Q: The site on this HPr-rel-A system PqqD family protein, from Betaproteobacteria, mixes acidic side chains with nonpolar ones across helices, loops and a strand. How can a nanobody cover the greasy parts when burying the nearby charges costs them their water?

The target sequence: MWHLTADTLVYAPASEEAAVIYNTASGDTHLVNALAAQVISLLGSTAASTDILLDRIADQYPAPPDPELLQVLESTLADLHRLDLITETSA

The starting nanobody: QVQLQESGGGLVQAGGSLRLSCAASGSISSFYLSTWYRQAPGKQREWVATMFSSGRTYYASSVEGRFTLSRDNAKNTVYLQMNSLKPEDTAVYYCNLSDSIFDYWGQGTQVTVSS

Here is the predicted structure of the unmutated complex.
């Protein structure tokens, strides 16, 4: 199960293509792409597994589903985790 | 930070061809997605074509069979070959390259197809 960290705020004042993500503990600000912004938005509502995130994102991606989309999503999750914006727990 | 330079737009007669180029200032082999969008005046931006890093390509139904997406990693360039152009293909065409966290966009190149 993926979760936003407790200190992550989404601030998307600009465009549909990107979002500004603010970590309240570190003070860091990140400009992220549309896929990363969608992941953050989905996790703002509820925790989700990679499989649930994949299903939600595949439905909204303009190209038909491609096997590589899982790899792209996993790389996005790893980067968001490295930035301390999301965390994974077994619960 | 990667910068994108689009080129190859212009005025062409219906039935003609253009090749759009999207040259990146850095390596494109690290990008998962290469996408072209287009936007006609007064309309929403429309997806045109996407290429995954595997080389698999997908096209909007309005352009399938006429447009071909390709890349040259040695030149850090993505191409959109547009054949059998129609007046309804008139738009500003935008190149988008994505890695796992960031999107990079060009400024757009105008394509005008006269009847």
């Amino acid at each position: 199960m993926w979760h936003l960290t407790a200190d992550t705020l989404v601030y998307a004042p600009a465009s549909e293509e990107a979002a500004v993500i603010y970590n309240t503990a570190s003070g860091d600000t990140h400009l992220v792409n549309a896929l990363a912004a969608q992941v953050i938005s989905l996790l703002g509502s509820t925790a989700a597994s990679t499989d649930i995130l994949l299903d939600r994102i595949a439905d909204q991606y303009p190209a038909p589903p491609d096997p590589e989309l899982l790899q792209v999503l996993e790389s996005t999750l790893a980067d968001l985790h490295r930035l301390d914006l999301i965390t994974e727990t077994s619960a | 930070q990667v910068q994108l330079q689009e080129s190859g737009g212009g005025l062409v007669q219906a039935g003609g061809s253009l090749r759009l180029s999207c040259a990146a200032s850095g390596s494109i082999s690290s990008f998962y997605l290469s996408t072209w969008y287009r936007q006609a005046p007064g309309k929403q931006r429309e997806w045109v074509a996407t290429m995954f890093s595997s080389g698999r390509t997908y096209y909007a139904s309005s352009v399938e069979g006429r447009f071909t997406l390709s890349r040259d990693n040695a030149k850090n360039t993505v191409y959109l070959q547009m054949n059998s152009l129609k007046p309804e293909d008139t738009a500003v065409y935008y190149c988008n390259l994505s890695d796992s966290i960031f999107d990079y966009w060009g400024q757009g190149t105008q394509v005008t197809v006269s009847s």

A: Each mutation tests part of that problem. The structures are computer models, and the effects on binding are predicted by evaluating those interfaces, not measured. Numbering is sequential along each chain and follows no antibody scheme.

Q: Round 1 makes L33Q in the binder's CDR1 and F52W in its CDR2. What happens?

A: The pair is predicted to improve binding and becomes the current lead. Q33 hydrogen-bonds to target Y61, which leucine only leaned against. The larger W52 ring keeps phenylalanine's contacts with target D66 and E68 and also reaches Y61 and L69, while binder Y32 loses target S75. This round alone cannot divide the credit.

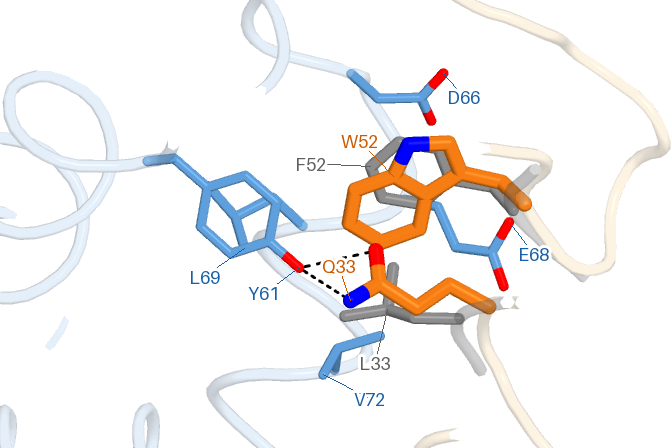
F52W and L33Q near target Y61, D66, E68 and L69, with old side chains gray, new ones orange and target residues blue. Here and below, any dashes link polar atoms that lie close in one sampled model; only those that persist from model to model count as bonds in the text.

Q: Round 2 combines W52F with F102Y in CDR3. How does that fare?

A: It is computed to be unfavorable, so the current lead stays. The smaller ring may give up tryptophan's reach, and tyrosine adds a hydroxyl where binder F102 meets the nonpolar target L31. The variant has no reliable modelled placement, so both explanations are guesses.

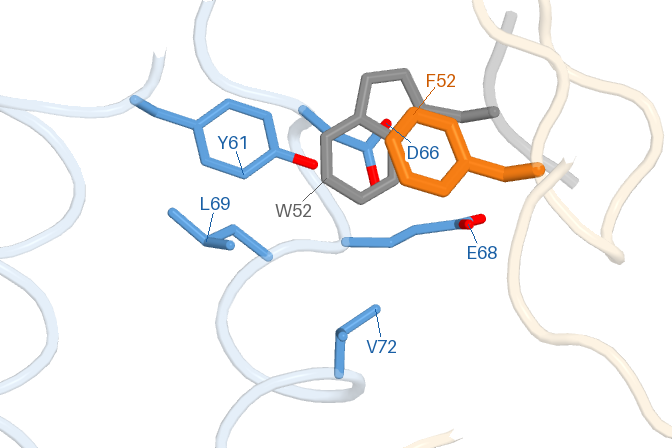
W52F beside target Y61, D66, E68 and L69.

Q: What about Y32F in CDR1 and S53R in CDR2, in round 3?

A: Predicted affinity increases, and both are carried forward. F32 rests against target V72 and S75, where tyrosine reached only V72. R53 loses serine's side-chain hydrogen bond to target E68 but keeps the backbone one, and binder R56 gains a salt bridge to E68. Better packing or more positive charge by this acidic patch could be responsible.

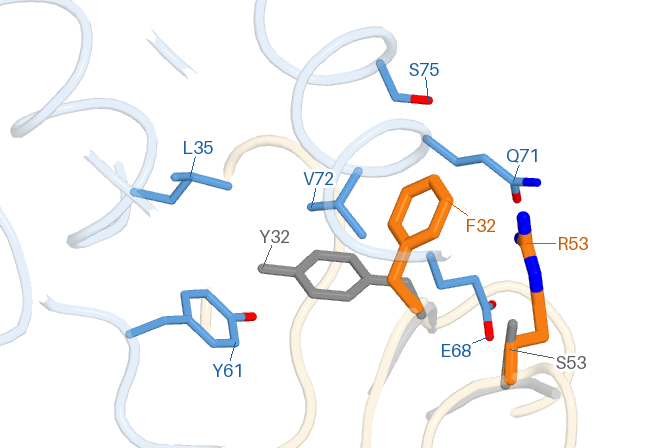
Y32F and S53R with target E68, Q71, V72 and S75.

Q: Round 4 brings R56E in CDR2 and D99Q in CDR3. What is the result?

A: The pair is expected to reduce affinity sharply and is dropped. Binder R56 forms salt bridges with target D66 and E68, which glutamate would probably repel. Binder D99 bonds to target N33 through its backbone, and with no trustworthy structure for the variant, its share is unclear.

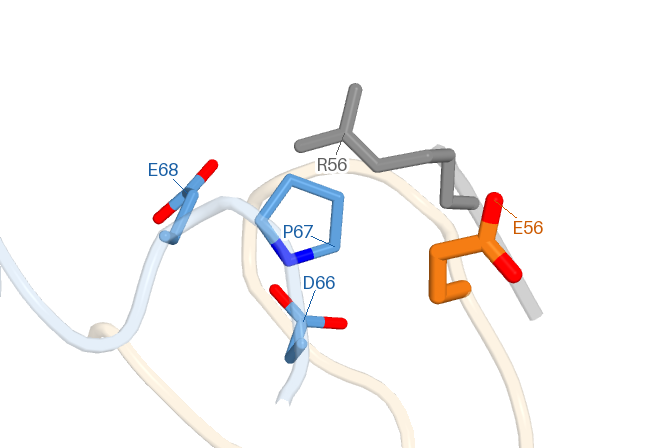
R56E near target D66, P67 and E68.

Q: And S54Y alone, in CDR2, in round 5?

A: It is predicted to impair binding and is not kept. Serine hydrogen-bonds to target E68 through both backbone and side chain. Tyrosine merely lies against E68, and binder R56 loses its bridge to that residue. A small hydroxyl side chain seems to fit this carboxylate better than a bulky one.

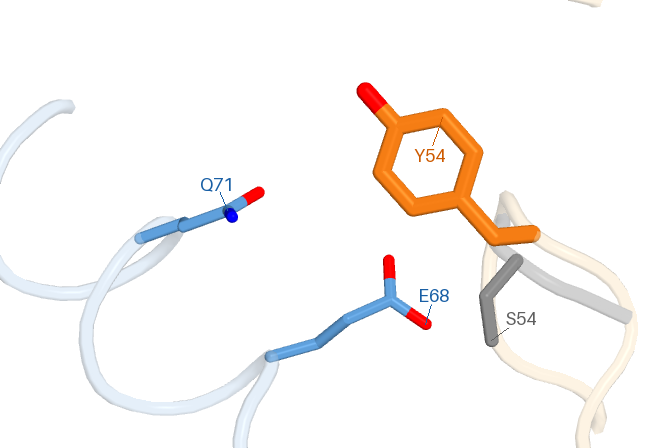
S54Y with target E68 and Q71.

Q: Round 6 pairs W52L with R53S. What follows?

A: Predicted affinity decreases greatly, leaving the current lead in place. Leucine probably cannot span target Y61, D66, E68 and L69 as tryptophan does, and serine removes a positive charge near E68. The new contacts are too uncertain to describe.

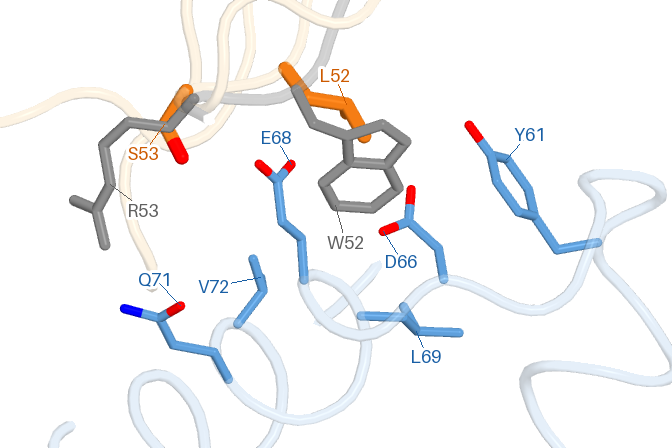
W52L and R53S among target Y61, D66, E68 and L69.

Q: In round 7, what do R56E and the CDR3 mutation S100K do?

A: They are predicted to be very harmful and are discarded. Beyond the charge reversal at 56, a long lysine replaces a serine that sits against target S75 and hydrogen-bonds to T76 and D79. Lysine could in principle pair with D79, but no dependable binding arrangement emerges.

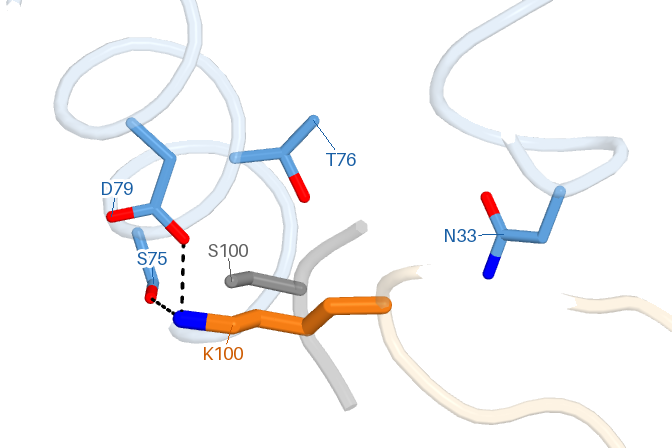
S100K near target S75, T76 and D79.

Q: Round 8 tries R56Y and S100Q at the same positions. How do they compare with the current lead?

A: They are computed to be strongly unfavorable, and neither stays. Tyrosine cannot replace arginine's salt bridges to target D66 and E68, and glutamine may be too long for serine's niche by D79. Both ideas are inferences, since the variant's placement is unresolved.

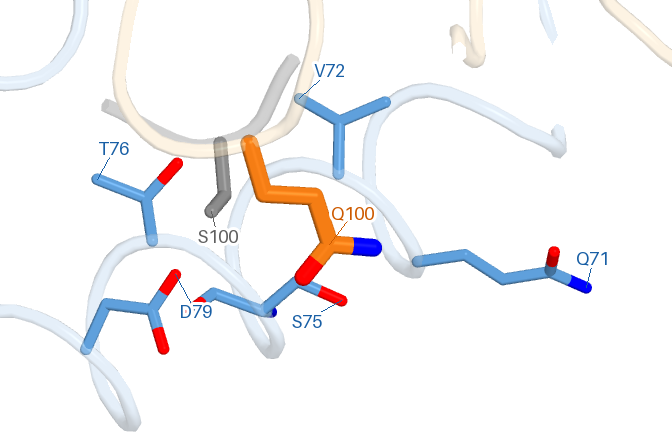
S100Q laid onto the earlier design's pose, with target S75, T76 and D79.

Q: What comes of W52R with R53Y in round 9?

A: The pair is expected to reduce affinity greatly and is set aside. No convincing complex is modelled. Arginine moves one position along, and the indole covering target Y61 and L69 disappears, which suggests that keeping the loop's net charge is not enough.

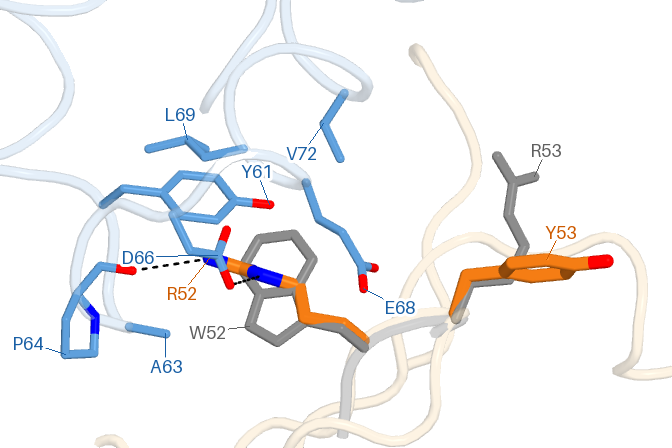
W52R and R53Y beside target Y61, D66, E68 and L69.

Q: Round 10 makes R53S and Y58I, both in CDR2. What is the prediction?

A: They are predicted to impair binding severely, so the current lead holds. Binder Y58 lies on target P64 and D66 and hydrogen-bonds to D66, a bond isoleucine's side chain cannot make. Losing R53's charge may add to the cost, though the variant cannot be positioned with confidence.

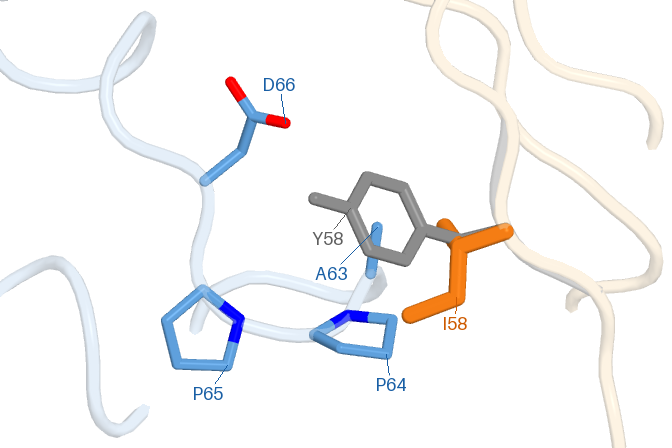
Y58I superimposed on the earlier design's pose, with target A63, P64 and D66.

Q: Round 11 puts Y58I with I101L in CDR3. How does it go?

A: Predicted affinity decreases, and both are dropped. I58 still touches target D66 but loses the hydrogen bond and the P64 contact. L101 keeps the backbone-to-backbone bond with target N33 and the packing against D79 and L80, but loses V32. Either mutation could contribute.

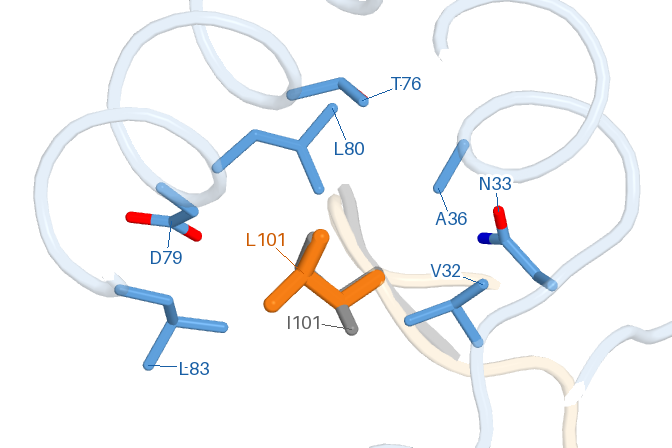
I101L among target V32, N33, D79 and L80.

Q: What does R56G do by itself in round 12?

A: It is computed to be unfavorable, so R56 stays. The salt bridges from 56 to target D66 and E68 vanish, and glycine only grazes D66. Binder R53 picks up a bridge to E68, apparently without making up the loss. Glycine may also loosen the loop.

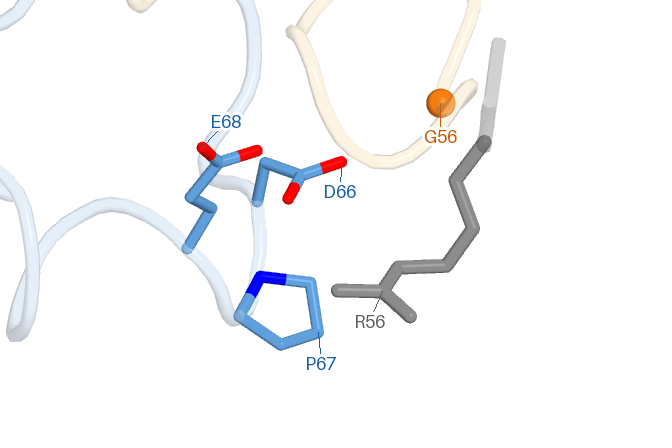
R56G beside target D66, P67 and E68.

Q: And Y58N in round 13?

A: It is predicted to be harmful and is not adopted. Asparagine keeps contact with target P64 but neither covers D66 nor bonds to it, although binder W52 gains a hydrogen bond there. Tyrosine's ring probably supplies both surface and the reach to deliver its hydroxyl.

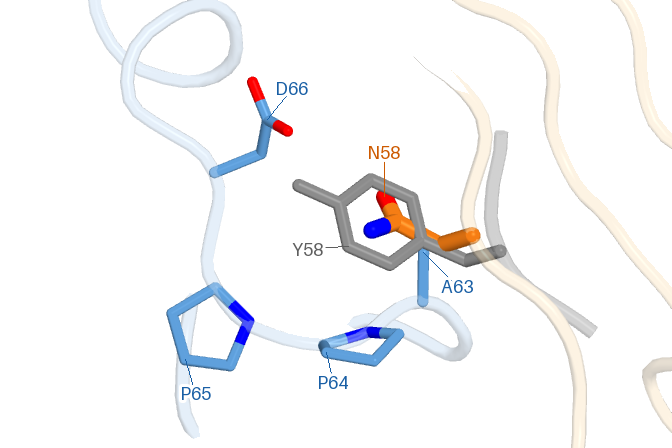
Y58N with target A63, P64, P65 and D66.

Q: Round 14 introduces I101M and F102M in CDR3. What happens?

A: The pair is expected to enhance affinity and joins the current lead. Like isoleucine, M101 nestles against target V32, D79 and L80 and pairs backbones with N33. M102, like phenylalanine, only brushes target L31 and N33. Elsewhere, binder R53 gains a salt bridge to target E68. Flexible methionines may fit more easily, but the local contacts do not explain the gain.

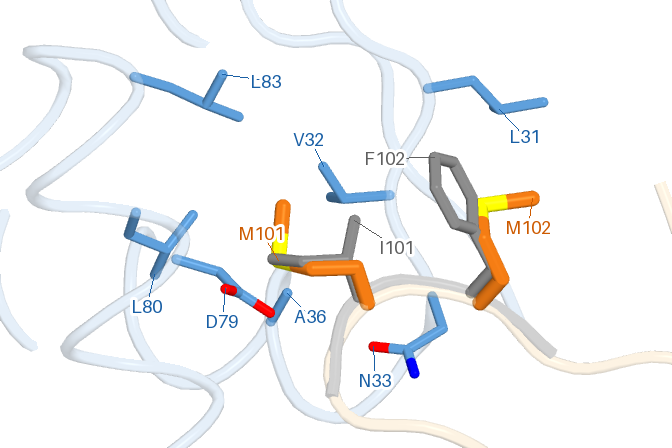
I101M and F102M near target L31, V32, N33, D79 and L80.

Q: How does M102L fare in round 15?

A: It is predicted to be harmless, with no clear benefit, so M102 remains. Leucine sits more firmly against target L31, which suggests that extra contact at this spot counts for little.

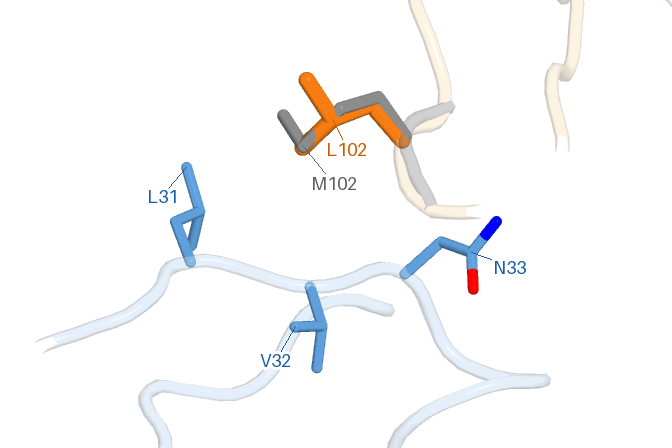
M102L beside target L31, V32 and N33.

Q: Round 16 combines R56Y and S100H. What is the outcome?

A: Predicted affinity decreases steeply, and the current lead is unchanged. Tyrosine removes the charge that pairs with target D66, while histidine may crowd serine's place against target S75, T76 and D79. The modelled complex is too uncertain to confirm either effect.

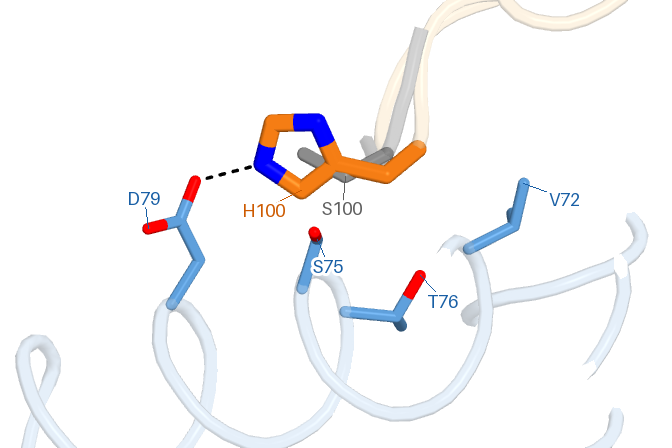
S100H with target V72, S75, T76 and D79.

Q: What about R56L with the CDR3 mutation D103R, in round 17?

A: This is computed to be highly unfavorable and is discarded. Leucine cannot form a salt bridge with target D66, and a long cation replaces the short aspartate against target N33. No reliable placement results, and the effect of D103R cannot be separated from the loss of R56.

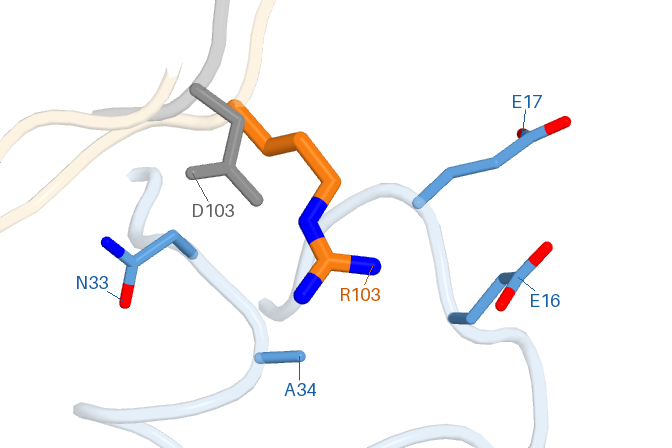
D103R near target E16, E17, N33 and A34.

Q: Round 18 makes Q33L, restoring the starting CDR1 residue. What does that do?

A: It is predicted to be helpful and is carried forward. Leucine gives up the hydrogen bond to target Y61 but still lies against it. Binder F32, Y37 and Y58 gain contacts with target Q71, P62 and A63 respectively, while others lapse, including binder W52's with Y61. Nonpolar packing seems preferable here, hinting that F52W drove the gain in round 1, though the surrounding sequence has since changed.

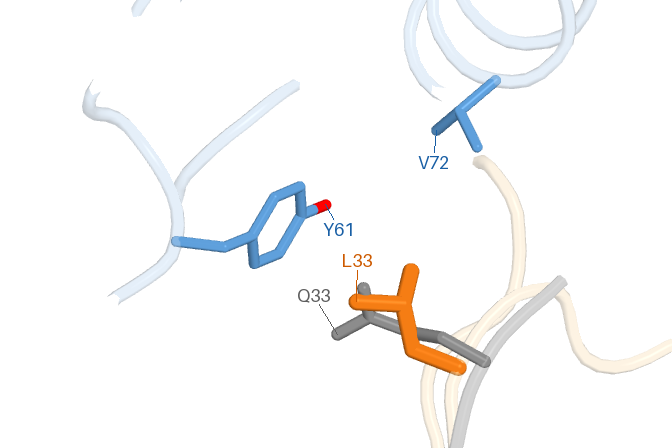
Q33L beside target Y61 and V72.

Q: And D103E in round 19?

A: It is expected to reduce affinity, so D103 stays. Glutamate still touches target N33, but its extra methylene brings its negative charge close to target E17. Repulsion is the likely cost.

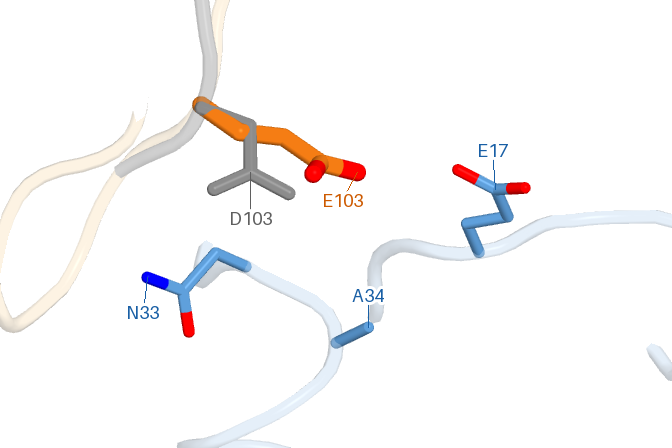
D103E with target E17, N33 and A34.

Q: Which design is best overall?

A: The round 18 design, which differs from the start by Y32F, F52W, S53R, I101M and F102M. It is predicted to bind far better than the starting nanobody, and its interface is modelled with confidence.

Its sequence: QVQLQESGGGLVQAGGSLRLSCAASGSISSFFLSTWYRQAPGKQREWVATMWRSGRTYYASSVEGRFTLSRDNAKNTVYLQMNSLKPEDTAVYYCNLSDSMMDYWGQGTQVTVSS

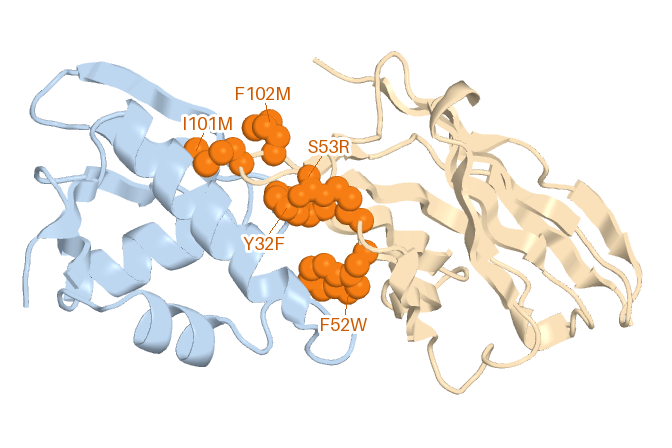
The whole final complex, with the target pale blue, the binder pale orange and side chains that differ from the start as orange spheres.

Q: So what does this target want from a binder?

A: The predictions favor a CDR2 that meets target D66 and E68 with positive charge, hydrogen bonds and aromatic surface. Single mutations support a small serine at 54, arginine at 56 and tyrosine at 58, while support for W52 and R53 comes from paired changes. In CDR1 they favor nonpolar F32 and L33 against target V72 and Y61.

In CDR3, the modelled interface uses S100 to bond with target T76 and D79, and M101 to cover L80 and pair backbones with N33. Binder position 102 accepts methionine or leucine. The framework adds R45 against target E17 and W47 against P62 and A63, though no mutation tests them.

The predictions argue against removing the charge at binder position 56, adding bulk at 54, shortening 58 or lengthening the acid at 103. Replacing W52 or enlarging S100 also looks risky, but those changes only ever appear alongside another mutation.